The target is NTP pyrophosphohydrolase MazG-like domain-containing protein, from the Terrabacteria group.

Target sequence: MRLQEVQEQVDAWIREHGGYWPEWVLLARLTEEVGEVAAALQRLRGYRPYASQADLAEEVGDVLFILAAFANAQGLHLEECLRQALRKYTQRASTG

Starting binder, a nanobody (numbered sequentially along the chain): QVQLQESGGGLVQAGGSLRLSCAASGYTVSSRIHGWYRQAPGKEREFVAAINRFANTFYADSVKGRFTISRDNAKNTVYLQMNSLKPEDTAVYYCAAYGGKSEWRIYWGQGTQVTVSS

Computed backbone of the complex, before any changes:
Amino acid sequence: MRLQEVQEQVDAWIREHGGYWPEWVLLARLTEEVGEVAAALQRLRGYRPYASQADLAEEVGDVLFILAAFANAQGLHLEECLRQALRKYTQRASTG
Amino acid sequence: QVQLQESGGGLVQAGGSLRLSCAASGYTVSSRIHGWYRQAPGKEREFVAAINRFANTFYADSVKGRFTISRDNAKNTVYLQMNSLKPEDTAVYYCAAYGGKSEWRIYWGQGTQVTVSS
């Protein structure tokens, strides 16, 4: 699935489920979901009886959903954002 | 089942302070994102502040530095402390609670009037 298709699928889902939340609330959710990824990994590495790889995968999926929603709300295209970041990183690595 | 009841609104002079309360029932306030919104007559409802489950806070530019969102888990209540009030802050203030992806919804209180006189 291409990043544009990810953004389109998330947009369609949100519009079918009551529409976008304000940008600040999307950001609040994004920071929360990143924290949930960290918590899930800590439980998995702490050998907790209820921890699982499926729980970690779920939280990663939630981060992707919210990031796509935020990008849609800001008019950003994630593929372009990533390409720009990679060009920047590559330029720094090959030039001093 | 999810219910929100705002209180603490009223009439206040410019430069004054008020604290709004949002009593929650049917869930635990620490389990959800909450927001405060306001709506002045003839205007659209606008975002004021939000707090997430990790207690990170977010504010509209028009209220940053003057308003503080917080919560008290023991009282199951969300607060909006409003300082240095201006006539432009006059509005009905609404508390909101947010669900997750399995419940992509916003629950609203009924609102409380805040009137700031010059």

Everything below is computed, not measured: structures come from a prediction model, and its score for the interface, not a lab assay, decides whether a variant counts as better or worse.

### Variant 1: tryptophan 104 to isoleucine

This mutation in the binder's CDR3 makes predicted binding far weaker, so the starting design remains the current lead. Trp104 packs on the target's Trp13, Ile14, His17, Trp21, Leu26, Phe65 and Ile66, and its side chain hydrogen-bonds to the backbone of Gly19. With Ile104, the model no longer gives a placement it trusts. The likely reason is size: isoleucine is greasy too, but much smaller than tryptophan, and it can't form that hydrogen bond.

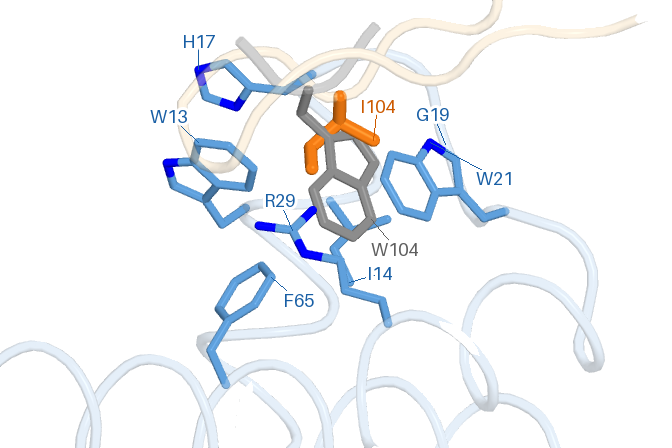
Close-up of tryptophan 104 to isoleucine, with the old side chain in gray, the new one in orange and target residues, including Trp13, His17, Trp21 and Phe65, in blue. Each close-up shows one of several predicted models, with close polar atoms joined by dashes; only those that persist from model to model count as bonds in the text.

### Variant 2: isoleucine 106 to tyrosine

Here the prediction barely moves: this CDR3 variant comes out level with the current lead, which stays as it is. Ile106 packs on the target's Trp21, and Tyr106 does the same. A few contacts appear in CDR2, where Arg53 gains a backbone hydrogen bond to Glu32, Phe54 reaches Glu36 and Phe58 reaches Thr31, yet they bring no predicted gain. Both side chains can offer Trp21 a nonpolar surface, which probably explains the tie.

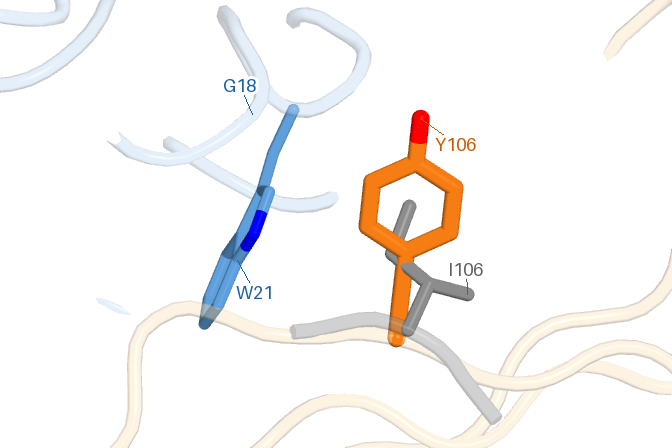
Close-up of isoleucine 106 to tyrosine, with target residues Gly18 and Trp21.

### Variant 3: isoleucine 33 to proline, phenylalanine 54 to tyrosine, tyrosine 98 to leucine

The triple variant falls far behind in the prediction and is dropped. In the current lead, Ile33 (CDR1) packs on the target's Ala28 and Arg29, Phe54 (CDR2) on Gly35, and Tyr98 (CDR3) on Trp21 and Val25. None of the three replacements gets a reliable position. Leucine 98 gives up an aromatic ring next to Trp21, which may hurt, but with three mutations at once the loss can't be pinned on any one.

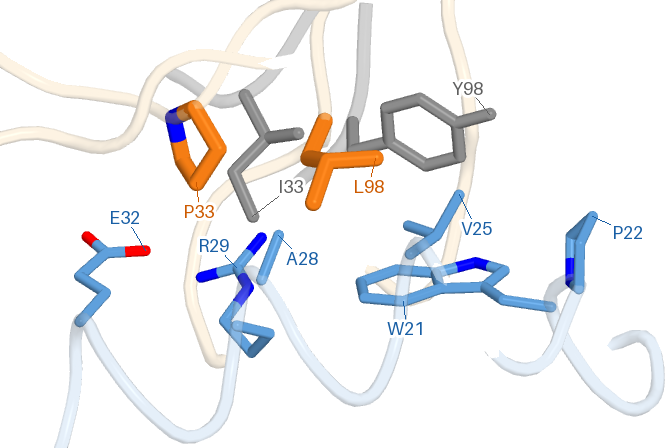
Close-up of tyrosine 98 to leucine and isoleucine 33 to proline, with target residues including Trp21, Val25, Ala28 and Arg29.

### Variant 4: glycine 100 to proline

Swapping this CDR3 glycine for proline leaves predicted binding about where it was, and the current lead is kept. Gly100 only grazes the target's Arg29, and Pro100 makes no lasting contact at all. There is little here to lose, which fits the flat result.

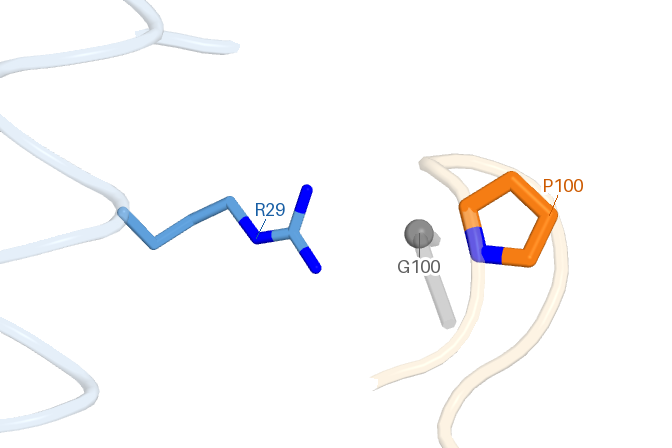
Close-up of glycine 100 to proline, with target residue Arg29.

### Variant 5: tyrosine 98 to lysine

This single mutation is a far poorer predicted binder, and the current lead stands. Tyr98 sits in CDR3 against the target's Trp21 and Val25, a largely nonpolar spot. The model can't place Lys98 with any confidence. A charged, non-aromatic side chain is probably a bad match for those neighbors, and this time no other mutation shares the blame.

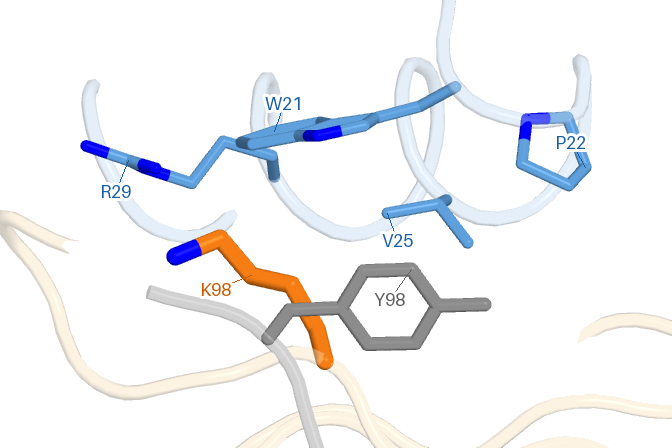
Close-up of tyrosine 98 to lysine, with target residues Trp21, Pro22, Val25 and Arg29.

### Variant 6: arginine 53 to lysine, phenylalanine 54 to tryptophan

The CDR2 pair comes out ahead in the prediction and becomes the current lead. Arg53 packs on the target's Glu32 and forms salt bridges with Glu32 and Glu36. Lys53 keeps the one with Glu36, packs on both glutamates and adds a backbone hydrogen bond to Glu32. Phe54 touches only Gly35, whereas Trp54 packs on Glu32, Gly35 and Glu36, and its side chain hydrogen-bonds to the backbone of Glu32. Tryptophan's larger surface and polar group probably help, though the two mutations were not tested apart.

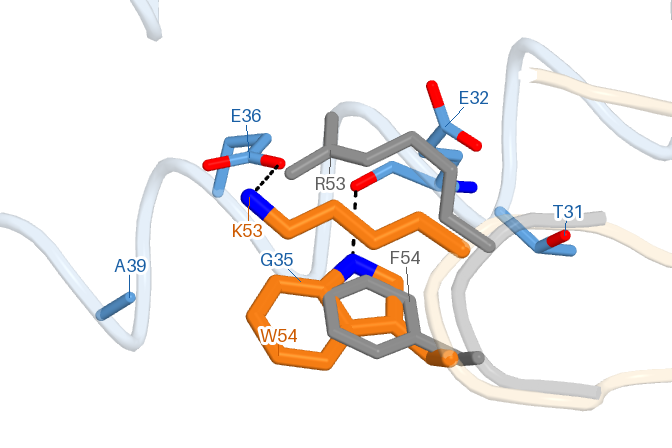
Close-up of phenylalanine 54 to tryptophan and arginine 53 to lysine, with target residues including Glu32, Gly35 and Glu36.

### Variant 7: asparagine 52 to tryptophan, tryptophan 54 to phenylalanine

Predicted binding is far weaker with this pair, so Asn52 and Trp54 stay. Asn52, also in CDR2, packs on the target's Ala28 and Glu32 while its side chain hydrogen-bonds to the backbone of Ala28 and to Thr31. Trp52 packs on Leu27 and Ala28 but has neither hydrogen bond. Phe54 finds no stable contact, the Lys53 backbone hydrogen bond to Glu32 goes, and framework Phe47 comes off Trp24 and Val25. Ile33 does gain Val25, and Gly100 a backbone hydrogen bond to Arg29. The trade of polar contacts for bulk looks unfavorable, but the pair can't be split.

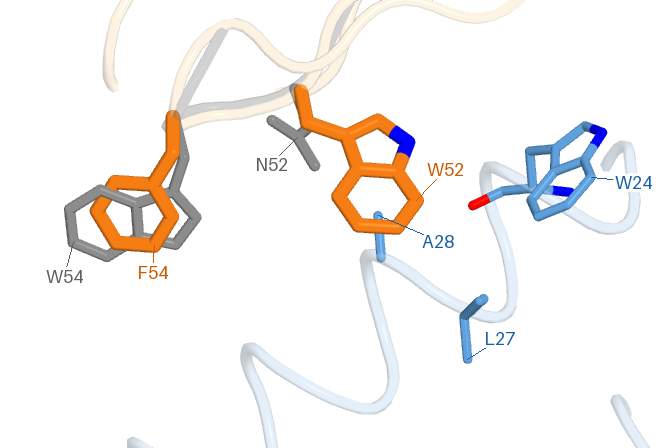
Close-up of asparagine 52 to tryptophan and tryptophan 54 to phenylalanine, with the old binder laid onto the new pose and target residues Trp24, Leu27 and Ala28.

### Variant 8: glycine 99 to tyrosine

This CDR3 mutation comes out behind in the prediction, by a plain rather than a large margin, and isn't kept. The backbone of Gly99 hydrogen-bonds to the target's Arg29. Tyr99 loses that bond and merely brushes Trp21 and Arg29. The added bulk probably doesn't suit a spot where the backbone does the work.

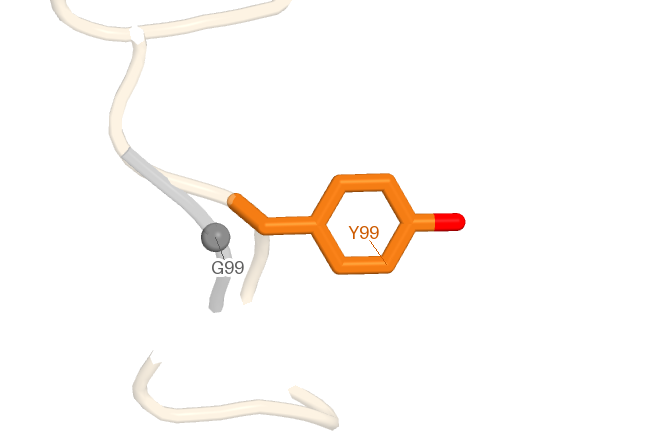
Close-up of glycine 99 to tyrosine, where no target residue is close enough to be drawn.

### Variant 9: isoleucine 33 to histidine, tyrosine 59 to phenylalanine

A far poorer predicted binder, so neither mutation goes forward. In the current lead, Ile33 packs on the target's Ala28, Arg29 and Glu32. His33 packs on Val25 and Ala28 and hydrogen-bonds with Glu32. At the edge of CDR2, Tyr59 only skims Trp24, and Phe59 has no lasting contact. Lys53 gains a salt bridge with Glu32, and Trp54 reaches Ala28 and Thr31, but Phe47 loses Trp24 and Val25, and Asn52 loses its hydrogen bond to Ala28's backbone. The new polar contacts seemingly don't make up for what goes missing, and which mutation matters more is unclear.

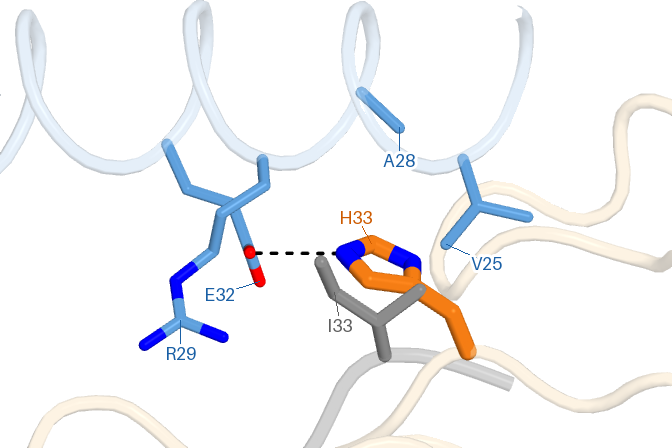
Close-up of isoleucine 33 to histidine, with target residues Val25, Ala28, Arg29 and Glu32.

### Variant 10: tryptophan 54 to glycine, glutamate 103 to aspartate, arginine 105 to glycine

The prediction drops sharply for this triple, and the current lead is unchanged. Trp54 has the most to lose, with its packing on the target's Glu32, Gly35 and Glu36 and its hydrogen bond to Glu32's backbone. In CDR3, Glu103 has no stable target contact and Arg105 only grazes Trp21. All three new residues lack a dependable position. Glycine has no side chain to replace Trp54's surface, a likely part of the loss, but the triple doesn't prove it.

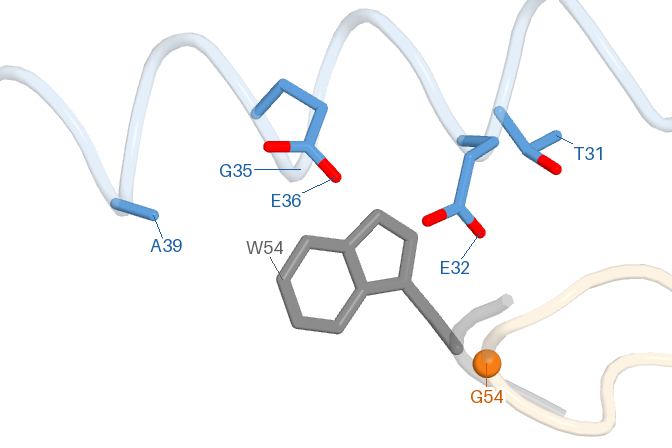
Close-up of tryptophan 54 to glycine, with target residues including Glu32, Gly35 and Glu36.

### Variant 11: isoleucine 33 to valine, asparagine 56 to lysine, phenylalanine 58 to leucine

This one also lands far behind in the prediction and is set aside. Ile33 packs on the target's Ala28, Arg29 and Glu32; Phe58, in CDR2, packs on Trp24, Leu27 and Ala28; Asn56 hardly meets Thr31. The model is unsure where any of the replacements sit. Leucine 58 removes an aromatic ring beside Trp24, a plausible cost, though the three effects remain tangled.

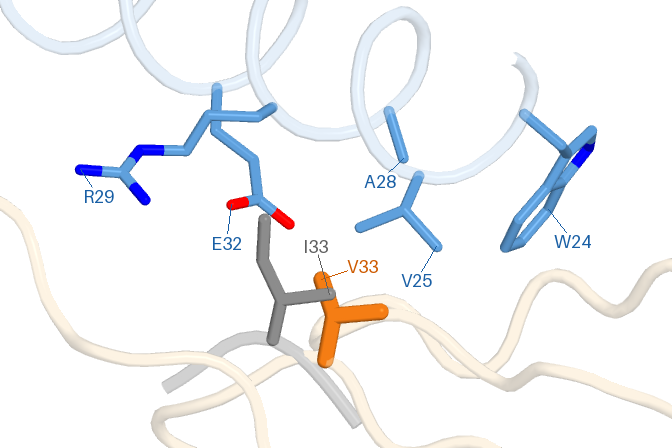
Close-up of isoleucine 33 to valine, with target residues including Trp24, Ala28, Arg29 and Glu32.

### Variant 12: isoleucine 33 to histidine, asparagine 52 to alanine

Predicted binding is weaker, though not drastically, and the current lead holds. His33 packs on the target's Ala28 and hydrogen-bonds with Glu32. Ala52 scarcely touches Ala28, so both of Asn52's side-chain hydrogen bonds are gone, as alanine has no polar group to make them. Lys53 gains a salt bridge with Glu32 but loses its backbone hydrogen bond there. Trp54 picks up Ala28 and Thr31, while Phe47 again loses Trp24 and Val25. The missing hydrogen bonds probably count, but histidine 33 is a confounder.

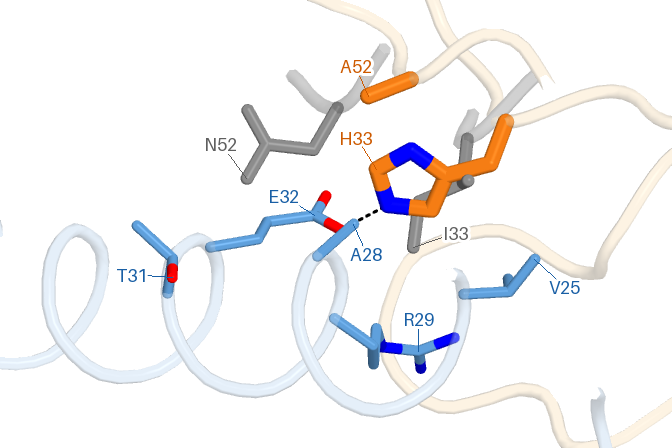
Close-up of isoleucine 33 to histidine and asparagine 52 to alanine, with target residues including Ala28, Thr31 and Glu32.

### Variant 13: glycine 100 to arginine

This single CDR3 mutation is a better predicted binder and becomes the current lead. The contacts don't really explain why. Arg100, like Gly100, only grazes the target's Arg29, and two positive charges are not natural partners. Next door, the backbone hydrogen bond to Arg29 passes from Gly99 to Lys101, which looks more like an exchange than a gain.

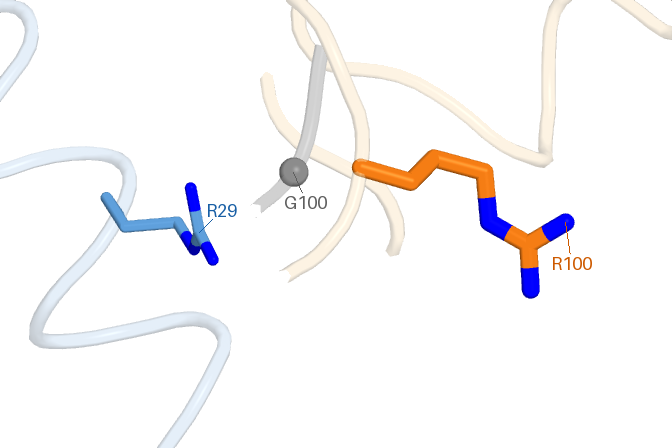
Close-up of glycine 100 to arginine, with target residue Arg29.

### Variant 14: isoleucine 33 to proline, isoleucine 106 to tryptophan

The pair is far behind in the prediction, leaving the current lead in place. Ile33 packs on the target's Ala28, Arg29 and Glu32, and Ile106 on Trp21. Neither Pro33 nor Trp106 is placed with confidence, so the contacts offer no firm explanation, and the two mutations can't be judged separately.

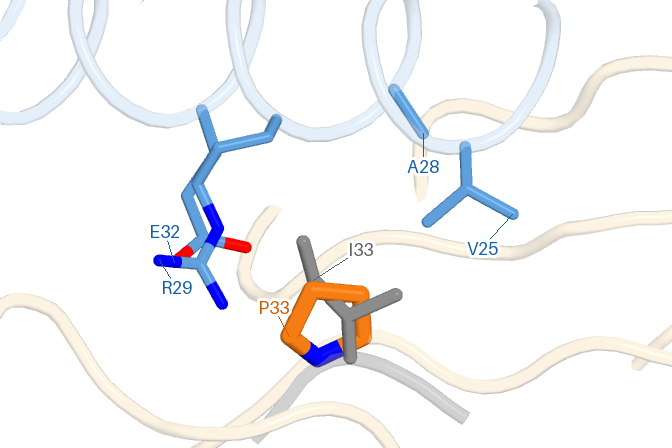
Close-up of isoleucine 33 to proline, with target residues Val25, Ala28, Arg29 and Glu32.

### Variant 15: isoleucine 33 to valine, tryptophan 104 to tyrosine

Much weaker predicted binding again, and both mutations are dropped. Tyr104 still packs on the target's Trp13, Ile14, His17 and Trp21 and keeps the hydrogen bond to Gly19's backbone, but it no longer reaches Leu26, Phe65 or Ile66. Val33 only skims Val25, Ala28, Arg29 and Glu32. Gly99 regains its backbone hydrogen bond to Arg29, while Lys101 loses a salt bridge with Glu33. Both new side chains are smaller than the old ones, so lost packing is the likely theme.

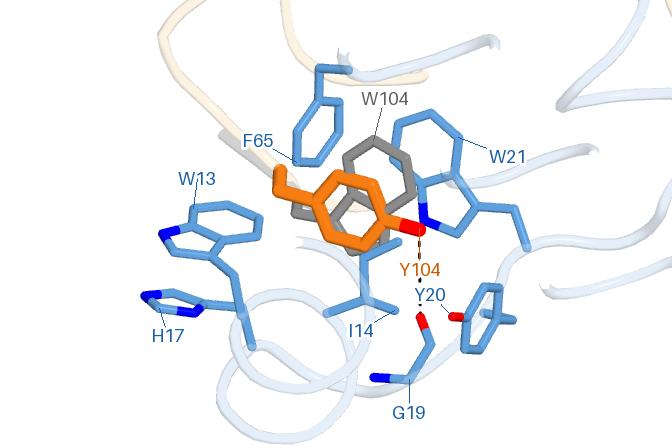
Close-up of tryptophan 104 to tyrosine, with target residues including Trp13, Ile14, His17, Trp21 and Phe65.

### Variant 16: isoleucine 33 to leucine, asparagine 56 to isoleucine, serine 102 to glycine

This triple comes out ahead in the prediction, and all three mutations are carried forward. Leu33 packs on the target's Ala28 and Arg29, giving up Glu32. Ile56 brushes Thr31 just as Asn56 does, and Gly102 brushes Trp13 just as Ser102 does. In CDR3, the backbone hydrogen bond to Arg29 returns from Lys101 to Gly99, and Lys101 now packs on Asp62. Leucine keeps position 33 nonpolar, but the direct contacts don't account for the gain, and no single mutation can claim it.

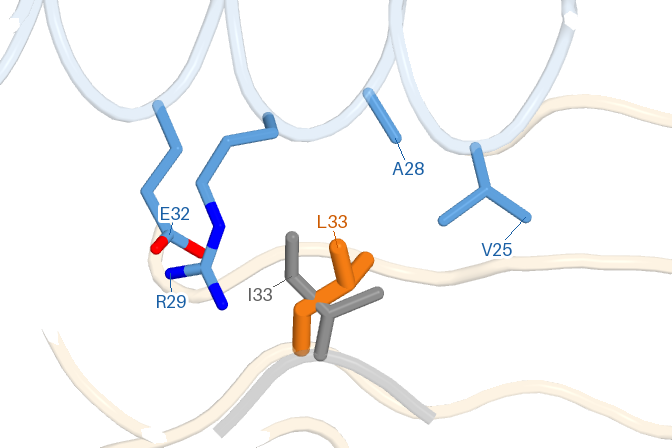
Close-up of isoleucine 33 to leucine, with target residues Val25, Ala28, Arg29 and Glu32.

### The overall best

The last variant is the best of the run, and its predicted binding is far stronger than the starting design's. It carries leucine 33, lysine 53, tryptophan 54, isoleucine 56, arginine 100 and glycine 102.

Final binder: QVQLQESGGGLVQAGGSLRLSCAASGYTVSSRLHGWYRQAPGKEREFVAAINKWAITFYADSVKGRFTISRDNAKNTVYLQMNSLKPEDTAVYYCAAYGRKGEWRIYWGQGTQVTVSS

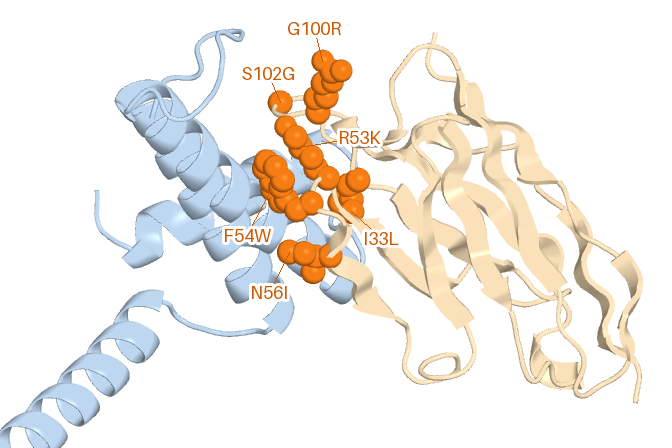
The whole final complex, with the target in pale blue, the binder in pale orange and the side chains that differ from the start as orange spheres.

### What this target wants from a binder

The predictions favor a large aromatic anchor in CDR3. Trp104 fills the site around the target's Trp13, Trp21 and Phe65; isoleucine alone costs a lot there, and tyrosine fares badly in a pair. Tyr98 should stay aromatic beside Trp21 and Val25: lysine alone does great harm, and leucine appears only in a failing triple. Position 106 is more forgiving, since isoleucine and tyrosine come out level; tryptophan is seen only in a failing pair.

CDR2 has to serve the target's polar, acidic stretch. Asn52 is best kept for its hydrogen bonds to Ala28's backbone and Thr31, though both replacements were tested in pairs. A positive residue at 53 suits Glu32 and Glu36, and tryptophan at 54 looks better than phenylalanine, tyrosine or glycine, always with other mutations present. Phe58 packs well on Trp24 and Leu27, and its one replacement, leucine, sits in a failing triple.

Position 33 seems to want a mid-sized nonpolar side chain. Isoleucine and leucine both appear in leads, while proline, histidine and valine appear only in losing combinations, so the doubt remains.

Glycine suits position 99, where tyrosine costs the backbone hydrogen bond to Arg29. At 100, proline is neutral and arginine helps for reasons the contacts don't show. Lys101 was never varied, but in the final model it forms salt bridges with Glu33, Glu59 and Asp62, so a positive charge there is worth keeping.

In short, the predictions advise against shrinking the aromatic anchors, putting a charge at 98 or adding bulk at 99.